# A nanobody against Cox17

The binder covers a mostly helical face of Cox17, the cytochrome c oxidase copper chaperone from Schizosaccharomyces, where hydrophobic side chains lie among charged ones and loops border the helices.

Target sequence: MSEKMPASDASAVQQPEQEEKPKPCCACPETRKARDACLLESKNGPIECAKLIEAHRKCMAQYGYEV

Starting nanobody: QVQLQESGGGLVQPGGSLRLSCAASGSISSIYAEGWYRQVPGKERELVATIFDDGSTLFADSARGRFTISRGNAKNTVYLQMNNLKPEDTAVYYCWSFRITGKNFMTWGQGTQVTVSS

A model of the two together, with the target as the first chain:
Amino acid sequence: MSEKMPASDASAVQQPEQEEKPKPCCACPETRKARDACLLESKNGPIECAKLIEAHRKCMAQYGYEV
Amino acid sequence: QVQLQESGGGLVQPGGSLRLSCAASGSISSIYAEGWYRQVPGKERELVATIFDDGSTLFADSARGRFTISRGNAKNTVYLQMNNLKPEDTAVYYCWSFRITGKNFMTWGQGTQVTVSS
């Protein structure tokens, strides 16, 4: 029973690219971190972080999320 | 264009609470994020809290655990609930909104004074 585990049918590891879609809260962690860090350090508001905001929105759009 | 009106500031004792409101009017359907900055005279502004259009939130470490940010049911008003206030929270609090439709727009409120005095 080598690998009879859920990997063949319910395998999140074997099929994540096709069916596993991260939840909105957790998708795109690197761009989310960059956006958040910029906002936390910004002194003149989110406009200073516009490029990082757009990068995160672009990443989220790959999963069909509108953010 | 979006116009913002703050309210709810005032004088409160340490340990007390205040709820700030930020009412938005105009083209509010395209707002990406709203939130609050504060500024102590002689110091740089700092972010206090952000709420994004998906409802997620972000807080500065100084606010985490004591403040919450939310939208009203009609989504034209953002609230900052400030609990367990400390003298170092004394500042002018500015609400802001950021729109991302077409071109990026920043709008600021006029500011509301919060004073926490022992």
């Amino acid at each position: 029973m080598s690998e009879k585990m859920p990997a063949s049918d319910a395998s999140a590891v074997q099929q994540p690219e096709q069916e596993e879609k991260p939840k909105p809260c957790c998708a795109c962690p690197e761009t989310r971190k960059a956006r958040d860090a910029c906002l936390l350090e910004s002194k003149n508001g989110p406009i200073e972080c516009a490029k990082l905001i757009e990068a995160h929105r672009k990443c989220m759009a790959q999963y069909g999320y509108e953010v | 264009q979006v116009q913002l009106q703050e309210s709810g500031g005032g004088l409160v004792q340490p340990g007390g609470s205040l709820r700030l409101s930020c009412a938005a009017s105009g083209s509010i359907s395209s707002i990406y994020a709203e939130g609050w900055y504060r500024q102590v005279p002689g110091k740089e502004r700092e972010l206090v809290a952000t709420i994004f259009d998906d409802g997620s939130t972000l807080f500065a470490d100084s606010a985490r655990g004591r403040f919450t940010i939310s939208r009203g049911n009609a989504k034209n008003t953002v609230y900052l609930q400030m609990n367990n206030l400390k003298p170092e929270d004394t500042a002018v609090y500015y609400c802001w909104s950021f729109r991302i439709t077409g071109k990026n727009f920043m709008t600021w409120g006029q500011g509301t004074q919060v004073t926490v005095s022992s």

Numbering runs sequentially along each chain, without an antibody scheme. All structures and outcomes here are computed predictions, and none is measured. Each round applies swaps to the running best, and swapped residues always belong to the binder.

## Round 1: Phe52 to Arg, Phe98 to Thr

Q: What do these swaps mean for predicted binding?

A: It is greatly reduced. Phe52 in CDR2 rests on target Arg35 and Leu39, and Phe98 in CDR3 on target Pro46, Ile47 and Ile53. The variant has no reliable pose. Losing both rings and putting a positive charge near target Arg35 may be responsible.

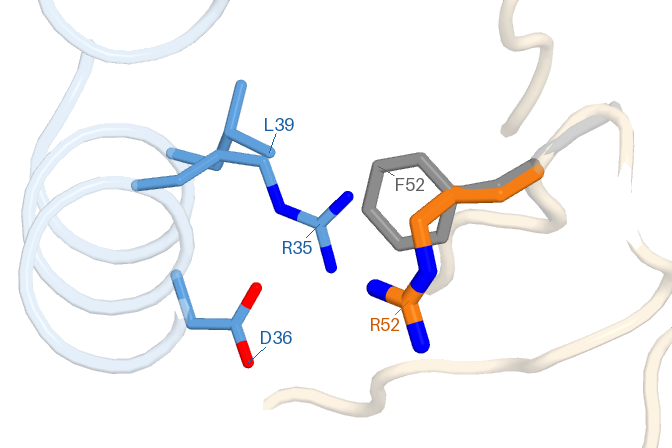
Phe52 to Arg, overlaid on the earlier pose near target Arg35, Asp36 and Leu39, with old side chains gray, new ones orange and target residues blue. Each close-up shows one of several predicted models, with close polar atoms joined by dashes; a bond that most other predictions lack is treated as absent in the text.

## Round 2: Asp53 to Asn, Met106 to Glu

Q: I need a binder at least as good as the running best. Does this one clear that bar?

A: Yes, it is predicted to surpass it, and both swaps are kept. Asn53 in CDR2 settles against target Val67, which aspartate only grazes. Glu106 in CDR3 keeps methionine's packing on target Gly45, Pro46 and Ile47 and adds a hydrogen bond to the Ile47 backbone. A carboxylate suits the exposed amides at the start of a helix, which may offset the backbone hydrogen bonds that binder Tyr37 loses.

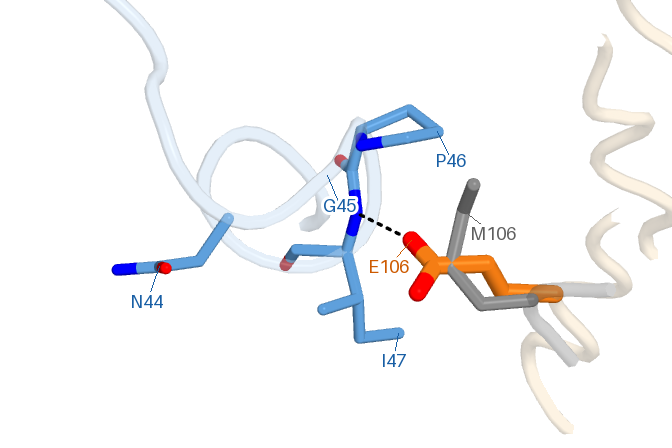
Met106 to Glu beside target Gly45, Pro46 and Ile47.

## Round 3: Phe52 to Glu, Phe98 to Leu

Q: If we make these swaps, do we lose affinity?

A: Yes, predicted affinity falls sharply. Glu52 forms a salt bridge with target Arg35 but leaves Leu39, while Leu98 only brushes the patch that phenylalanine covers. The charge pair apparently cannot repay the lost packing.

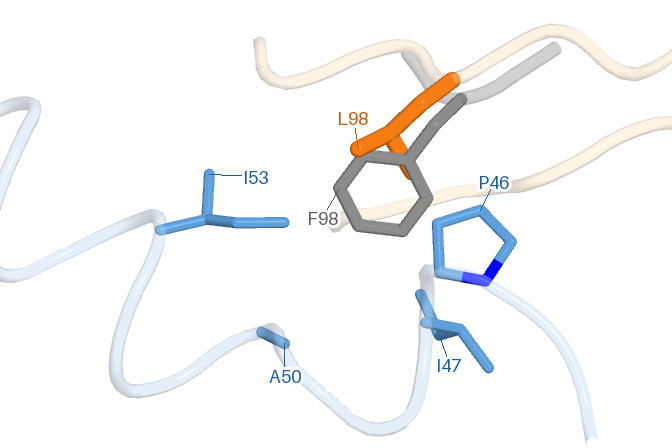
Phe98 to Leu near target Pro46, Ile47 and Ile53.

## Round 4: Tyr32 to Leu, Ile100 to Val, Glu106 to Leu

Q: Claim: this variant binds better than the running best. Agree or disagree?

A: Disagree; it is predicted to bind far worse. Tyr32 in CDR1 hydrogen-bonds to target Arg35 and packs on Ile53, Arg57 and Val67; leucine keeps only Arg57. The shorter Val100 in CDR3 scarcely reaches target Arg57, and Leu106 cannot make glutamate's backbone hydrogen bond. These losses cannot be weighed separately.

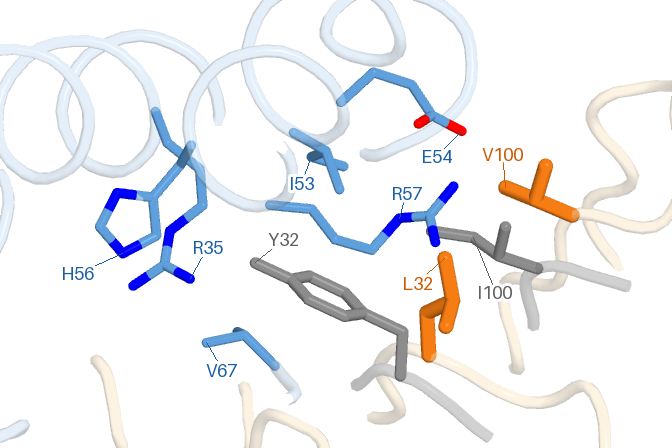
Tyr32 to Leu and Ile100 to Val near target Arg35, Ile53, Arg57 and Val67.

## Round 5: Asn53 to Leu, Phe98 to Ser, Ile100 to Trp

Q: If built, would this variant beat the running best?

A: Probably not; it is predicted to fall far short. With no dependable pose, its contacts are unknown. Small, polar Ser98 may leave target Pro46, Ile47 and Ile53 uncovered, and Trp100 may crowd target Arg57.

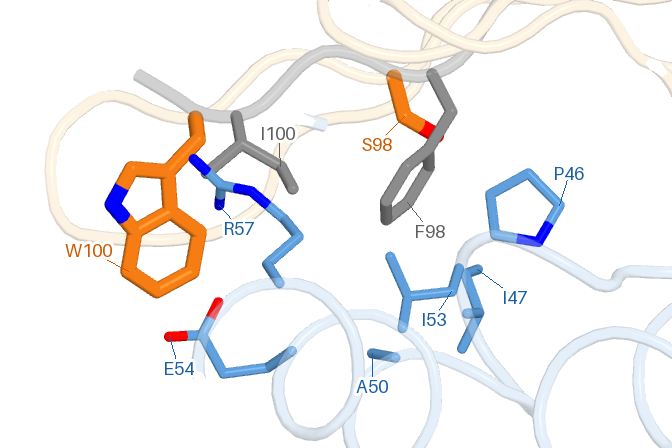
Ile100 to Trp and Phe98 to Ser near target Pro46, Ile47, Ile53 and Arg57.

## Round 6: Phe52 to Tyr, Asn53 to Tyr

Q: How do these swaps affect predicted binding?

A: It drops steeply. The original residues touch target Arg35, Leu39 and Val67, but the variant cannot be placed with confidence. A hydroxyl may fit poorly at either position, though no contacts are available to confirm this.

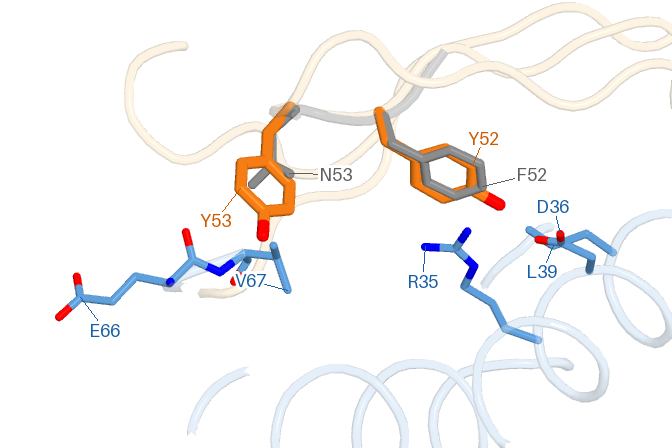
Phe52 to Tyr and Asn53 to Tyr, overlaid on the earlier pose near target Arg35, Leu39, Glu66 and Val67.

## Round 7: Tyr32 to Ile, Phe59 to Leu

Q: Is this variant at least as good as the running best?

A: Yes, it roughly matches it in the prediction, though the swaps are not kept. Ile32 retains only target Arg57, binder Ile100 gains target Glu54, and position 59 in CDR2 still just skims target Leu40. Tyrosine's hydrogen bond therefore seems dispensable here.

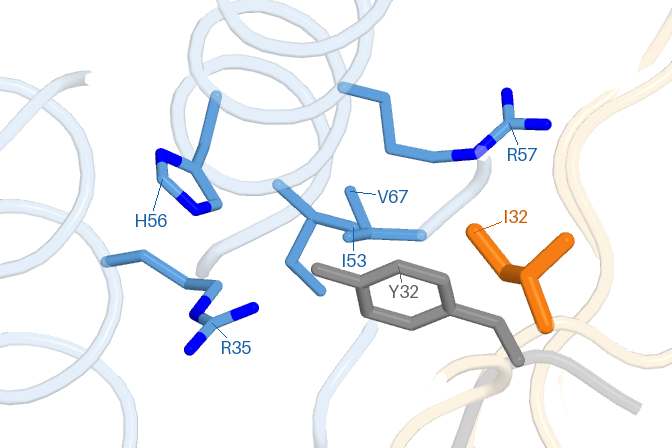
Tyr32 to Ile near target Arg35, Ile53, Arg57 and Val67.

## Round 8: Tyr32 to Gln, Ile100 to Tyr, Glu106 to Leu

Q: Do these swaps cost us affinity?

A: Yes, predicted affinity falls. Gln32 makes only glancing contacts, Tyr100 loosens the hold on target Arg57, and Leu106 gives up the hydrogen bond to target Ile47. Binder Tyr37 regains backbone hydrogen bonds to target Ser42 and Gly45 but loses other contacts.

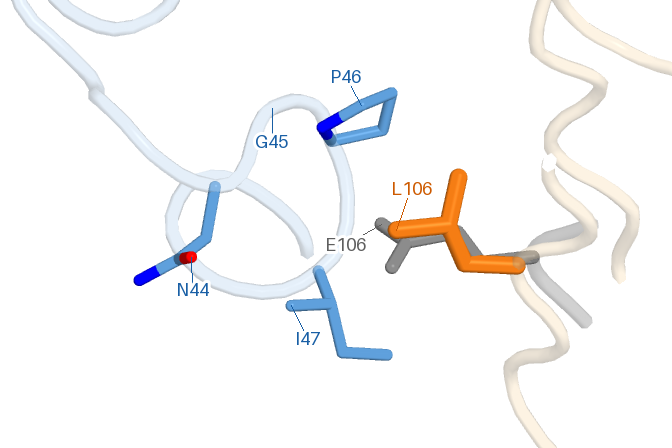
Glu106 to Leu beside target Gly45, Pro46 and Ile47.

## Round 9: Phe98 to Leu, Asn104 to Met, Phe105 to Ile

Q: Claim: this variant outbinds the running best. Agree or disagree?

A: Agree, it is predicted to bind better, and all these CDR3 swaps are kept. Asn104 hardly meets the target, whereas long, flexible Met104 lies along target Ile47, Ala50, Ile53 and Glu54. This plausibly makes up for the lighter touch of Leu98. Position 105 makes no lasting contact either way. Leu98 is evidently tolerable in this company, which casts suspicion on Glu52 in round 3.

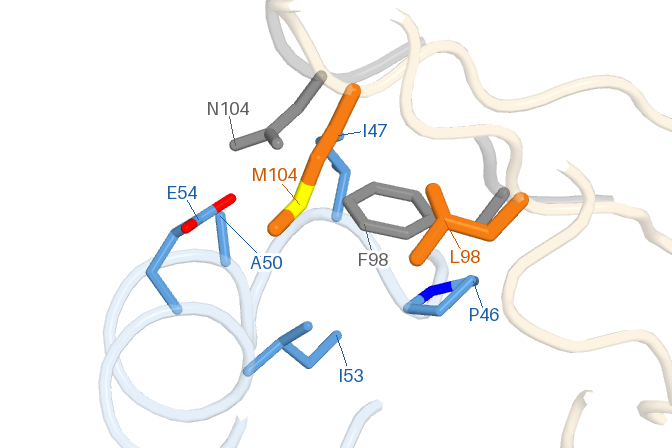
Phe98 to Leu and Asn104 to Met near target Pro46, Ile47, Ala50, Ile53 and Glu54.

## Round 10: Leu58 to Phe, Phe59 to Asn

Q: Would this variant, once made, beat the running best?

A: Probably not; its predicted binding is far weaker. Leu58 in CDR2 fits against target Asp36, Leu39 and Leu40. The flat ring loses Leu39, suggesting a poorer fit, and Asn59 loses a faint contact with target Leu40. A salt bridge gained between binder Glu44 and target Lys43 does not rescue it.

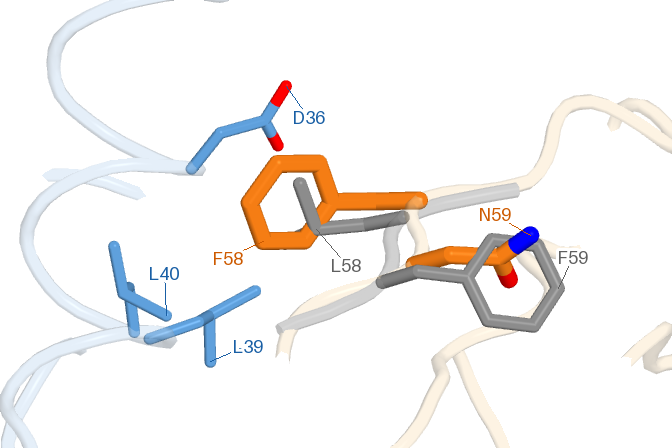
Leu58 to Phe and Phe59 to Asn near target Asp36, Leu39 and Leu40.

## Round 11: Asn53 to Phe, Trp96 to Phe

Q: What is the predicted consequence for binding?

A: It is enhanced, and both swaps are kept. Asn53 by now only grazes target Val67, while Phe53 spreads across target Met60, Tyr65, Glu66 and Val67, a largely hydrophobic patch suited to a ring. Neighbouring binder Asp54 gains packing on target Pro24 and a salt bridge with Arg32. Phe96 in CDR3 keeps tryptophan's contact with target Pro46, so position 53 is the likelier source of the gain.

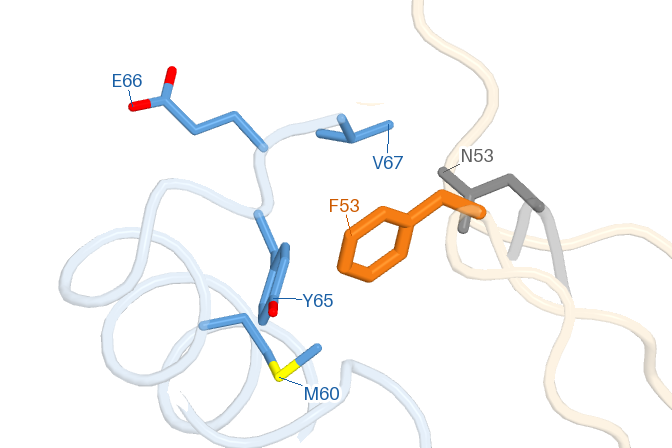
Asn53 to Phe near target Met60, Tyr65, Glu66 and Val67.

## Round 12: Ile31 to Phe, Asp54 to Phe

Q: I need to match the running best or better. Does this variant qualify?

A: No, it is predicted to fall short. Phe54 trades the salt bridge with target Arg32 for packing on Tyr65 and Val67, while binder Phe53 loses target Met60 and Tyr65. The rings seem to compete for one patch. Position 31 in CDR1 stays marginal.

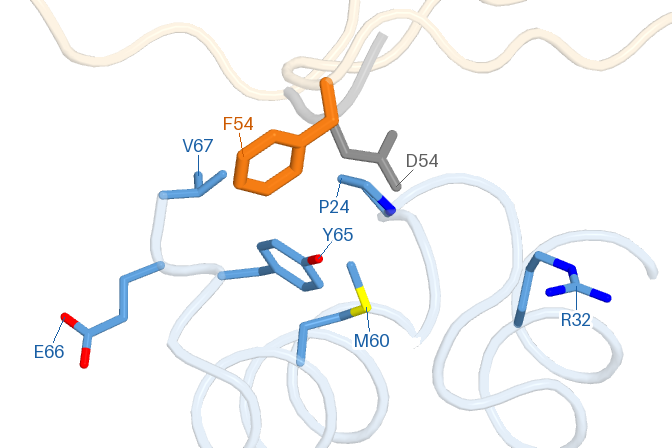
Asp54 to Phe near target Pro24, Arg32, Met60 and Tyr65.

## Round 13: Phe52 to Trp, Ser56 to Ile

Q: If we make these swaps, does affinity suffer?

A: Yes, predicted affinity falls a long way. Trp52 still packs on target Arg35 and Leu39, but binder Tyr32 loses Arg35, perhaps through crowding. Ile56 in CDR2 touches target Cys25 but lacks the hydroxyl that lets serine hydrogen-bond to target Arg32.

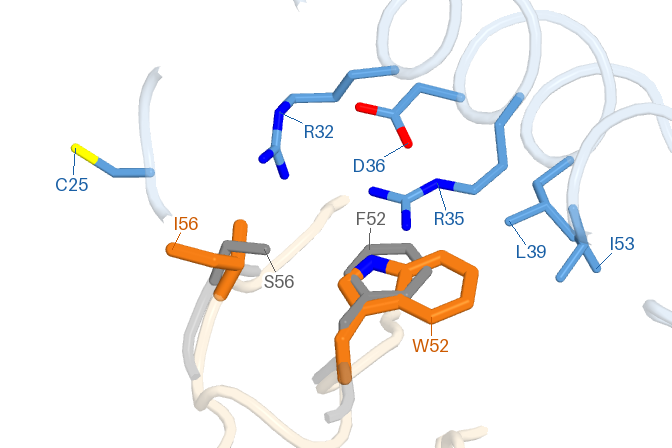
Phe52 to Trp and Ser56 to Ile near target Cys25, Arg32, Arg35 and Leu39.

## Round 14: Phe53 to Trp, Leu58 to Ala, Phe59 to Tyr

Q: Claim: this variant is the stronger binder. Agree or disagree?

A: Disagree; it is modelled as much weaker. Trp53 keeps target Met60 and Tyr65 but loses Glu66 and Val67. Ala58 is too short to reach target Leu39 and Leu40, and Tyr59 remains peripheral. Reduced hydrophobic coverage is the likely cost.

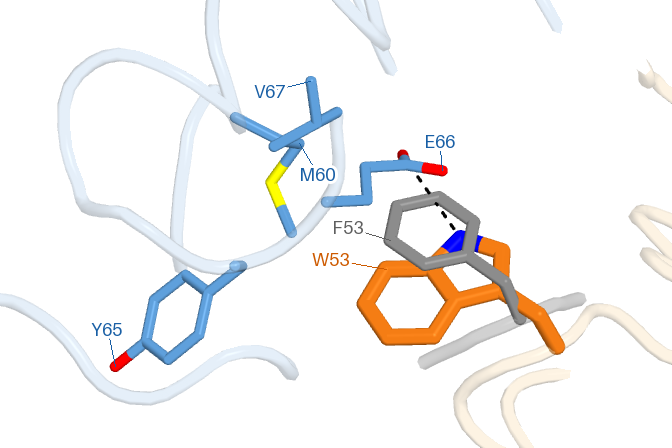
Phe53 to Trp near target Met60, Tyr65, Glu66 and Val67.

## Round 15: Ile31 to Leu, Tyr32 to Phe, Phe52 to Met

Q: Assuming it were built, would this variant beat the running best?

A: Probably not; the prediction puts it far behind. Leu31 drifts off target Val67, Phe32 loses target Arg35, and Met52 loses target Leu39. Since round 7 tolerates losing tyrosine's hydrogen bond, Met52 is the stronger suspect.

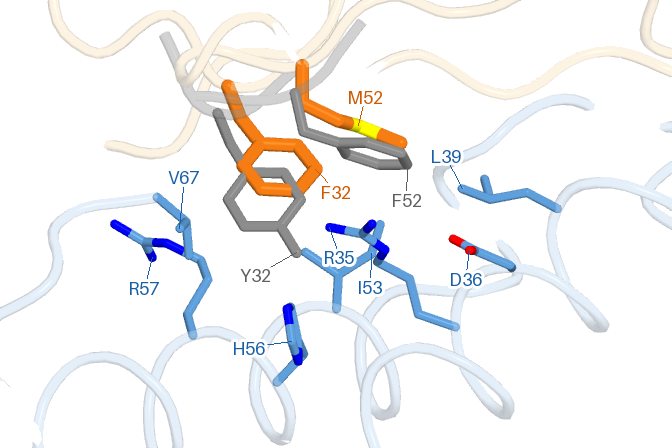
Tyr32 to Phe and Phe52 to Met near target Arg35, Leu39, Ile53 and Arg57.

## Round 16: Phe53 to His, Glu106 to Trp

Q: How does predicted binding respond?

A: It is much reduced. The more polar His53 exchanges broad packing for a hydrogen bond to target Glu66. Trp106 touches target Pro46 and Ile47 but loses the backbone hydrogen bond, and binder Asp54 loses its salt bridge with target Arg32.

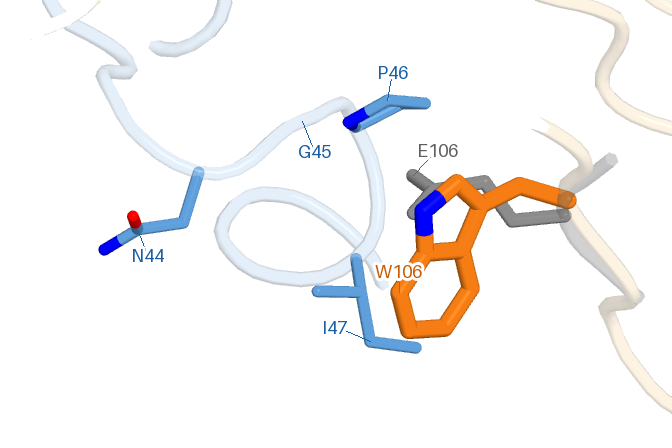
Glu106 to Trp beside target Gly45, Pro46 and Ile47.

## The resulting design

The best design comes from round 11 and carries Phe53, Phe96, Leu98, Met104, Ile105 and Glu106. It is predicted to bind far better than the start, with a confidently modelled interface.

Final sequence: QVQLQESGGGLVQPGGSLRLSCAASGSISSIYAEGWYRQVPGKERELVATIFFDGSTLFADSARGRFTISRGNAKNTVYLQMNNLKPEDTAVYYCFSLRITGKMIETWGQGTQVTVSS

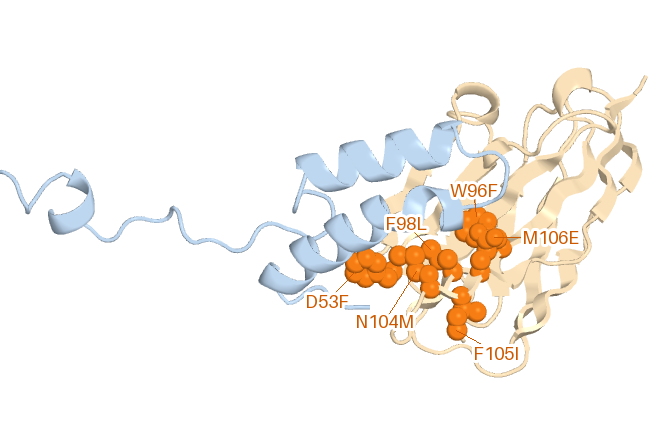
The final complex, with the target pale blue, the binder pale orange and side chains that differ from the start as orange spheres.

## What this target wants

Every round changes several residues together, so preferences at single positions are inferences. The predictions favor hydrophobic side chains of the right shape: binder Phe52 and Leu58 over target Leu39, Phe53 on the patch around target Met60 and Val67, and Met104 along the helix from target Ile47 to Glu54. They also favor keeping binder Ile100 against target Arg57 and hydrophobic residues at 96 and 98, while position 32 accepts tyrosine or isoleucine.

The favored polar contacts are specific: binder Glu106 to the backbone of target Ile47, and binder Asp54 and Ser56 to target Arg32.

The predictions discourage replacing Phe52, since every variant that does so fares far worse. They also count against small polar residues at 98, a second ring beside Phe53, and trading broad packing for a lone salt bridge or hydrogen bond.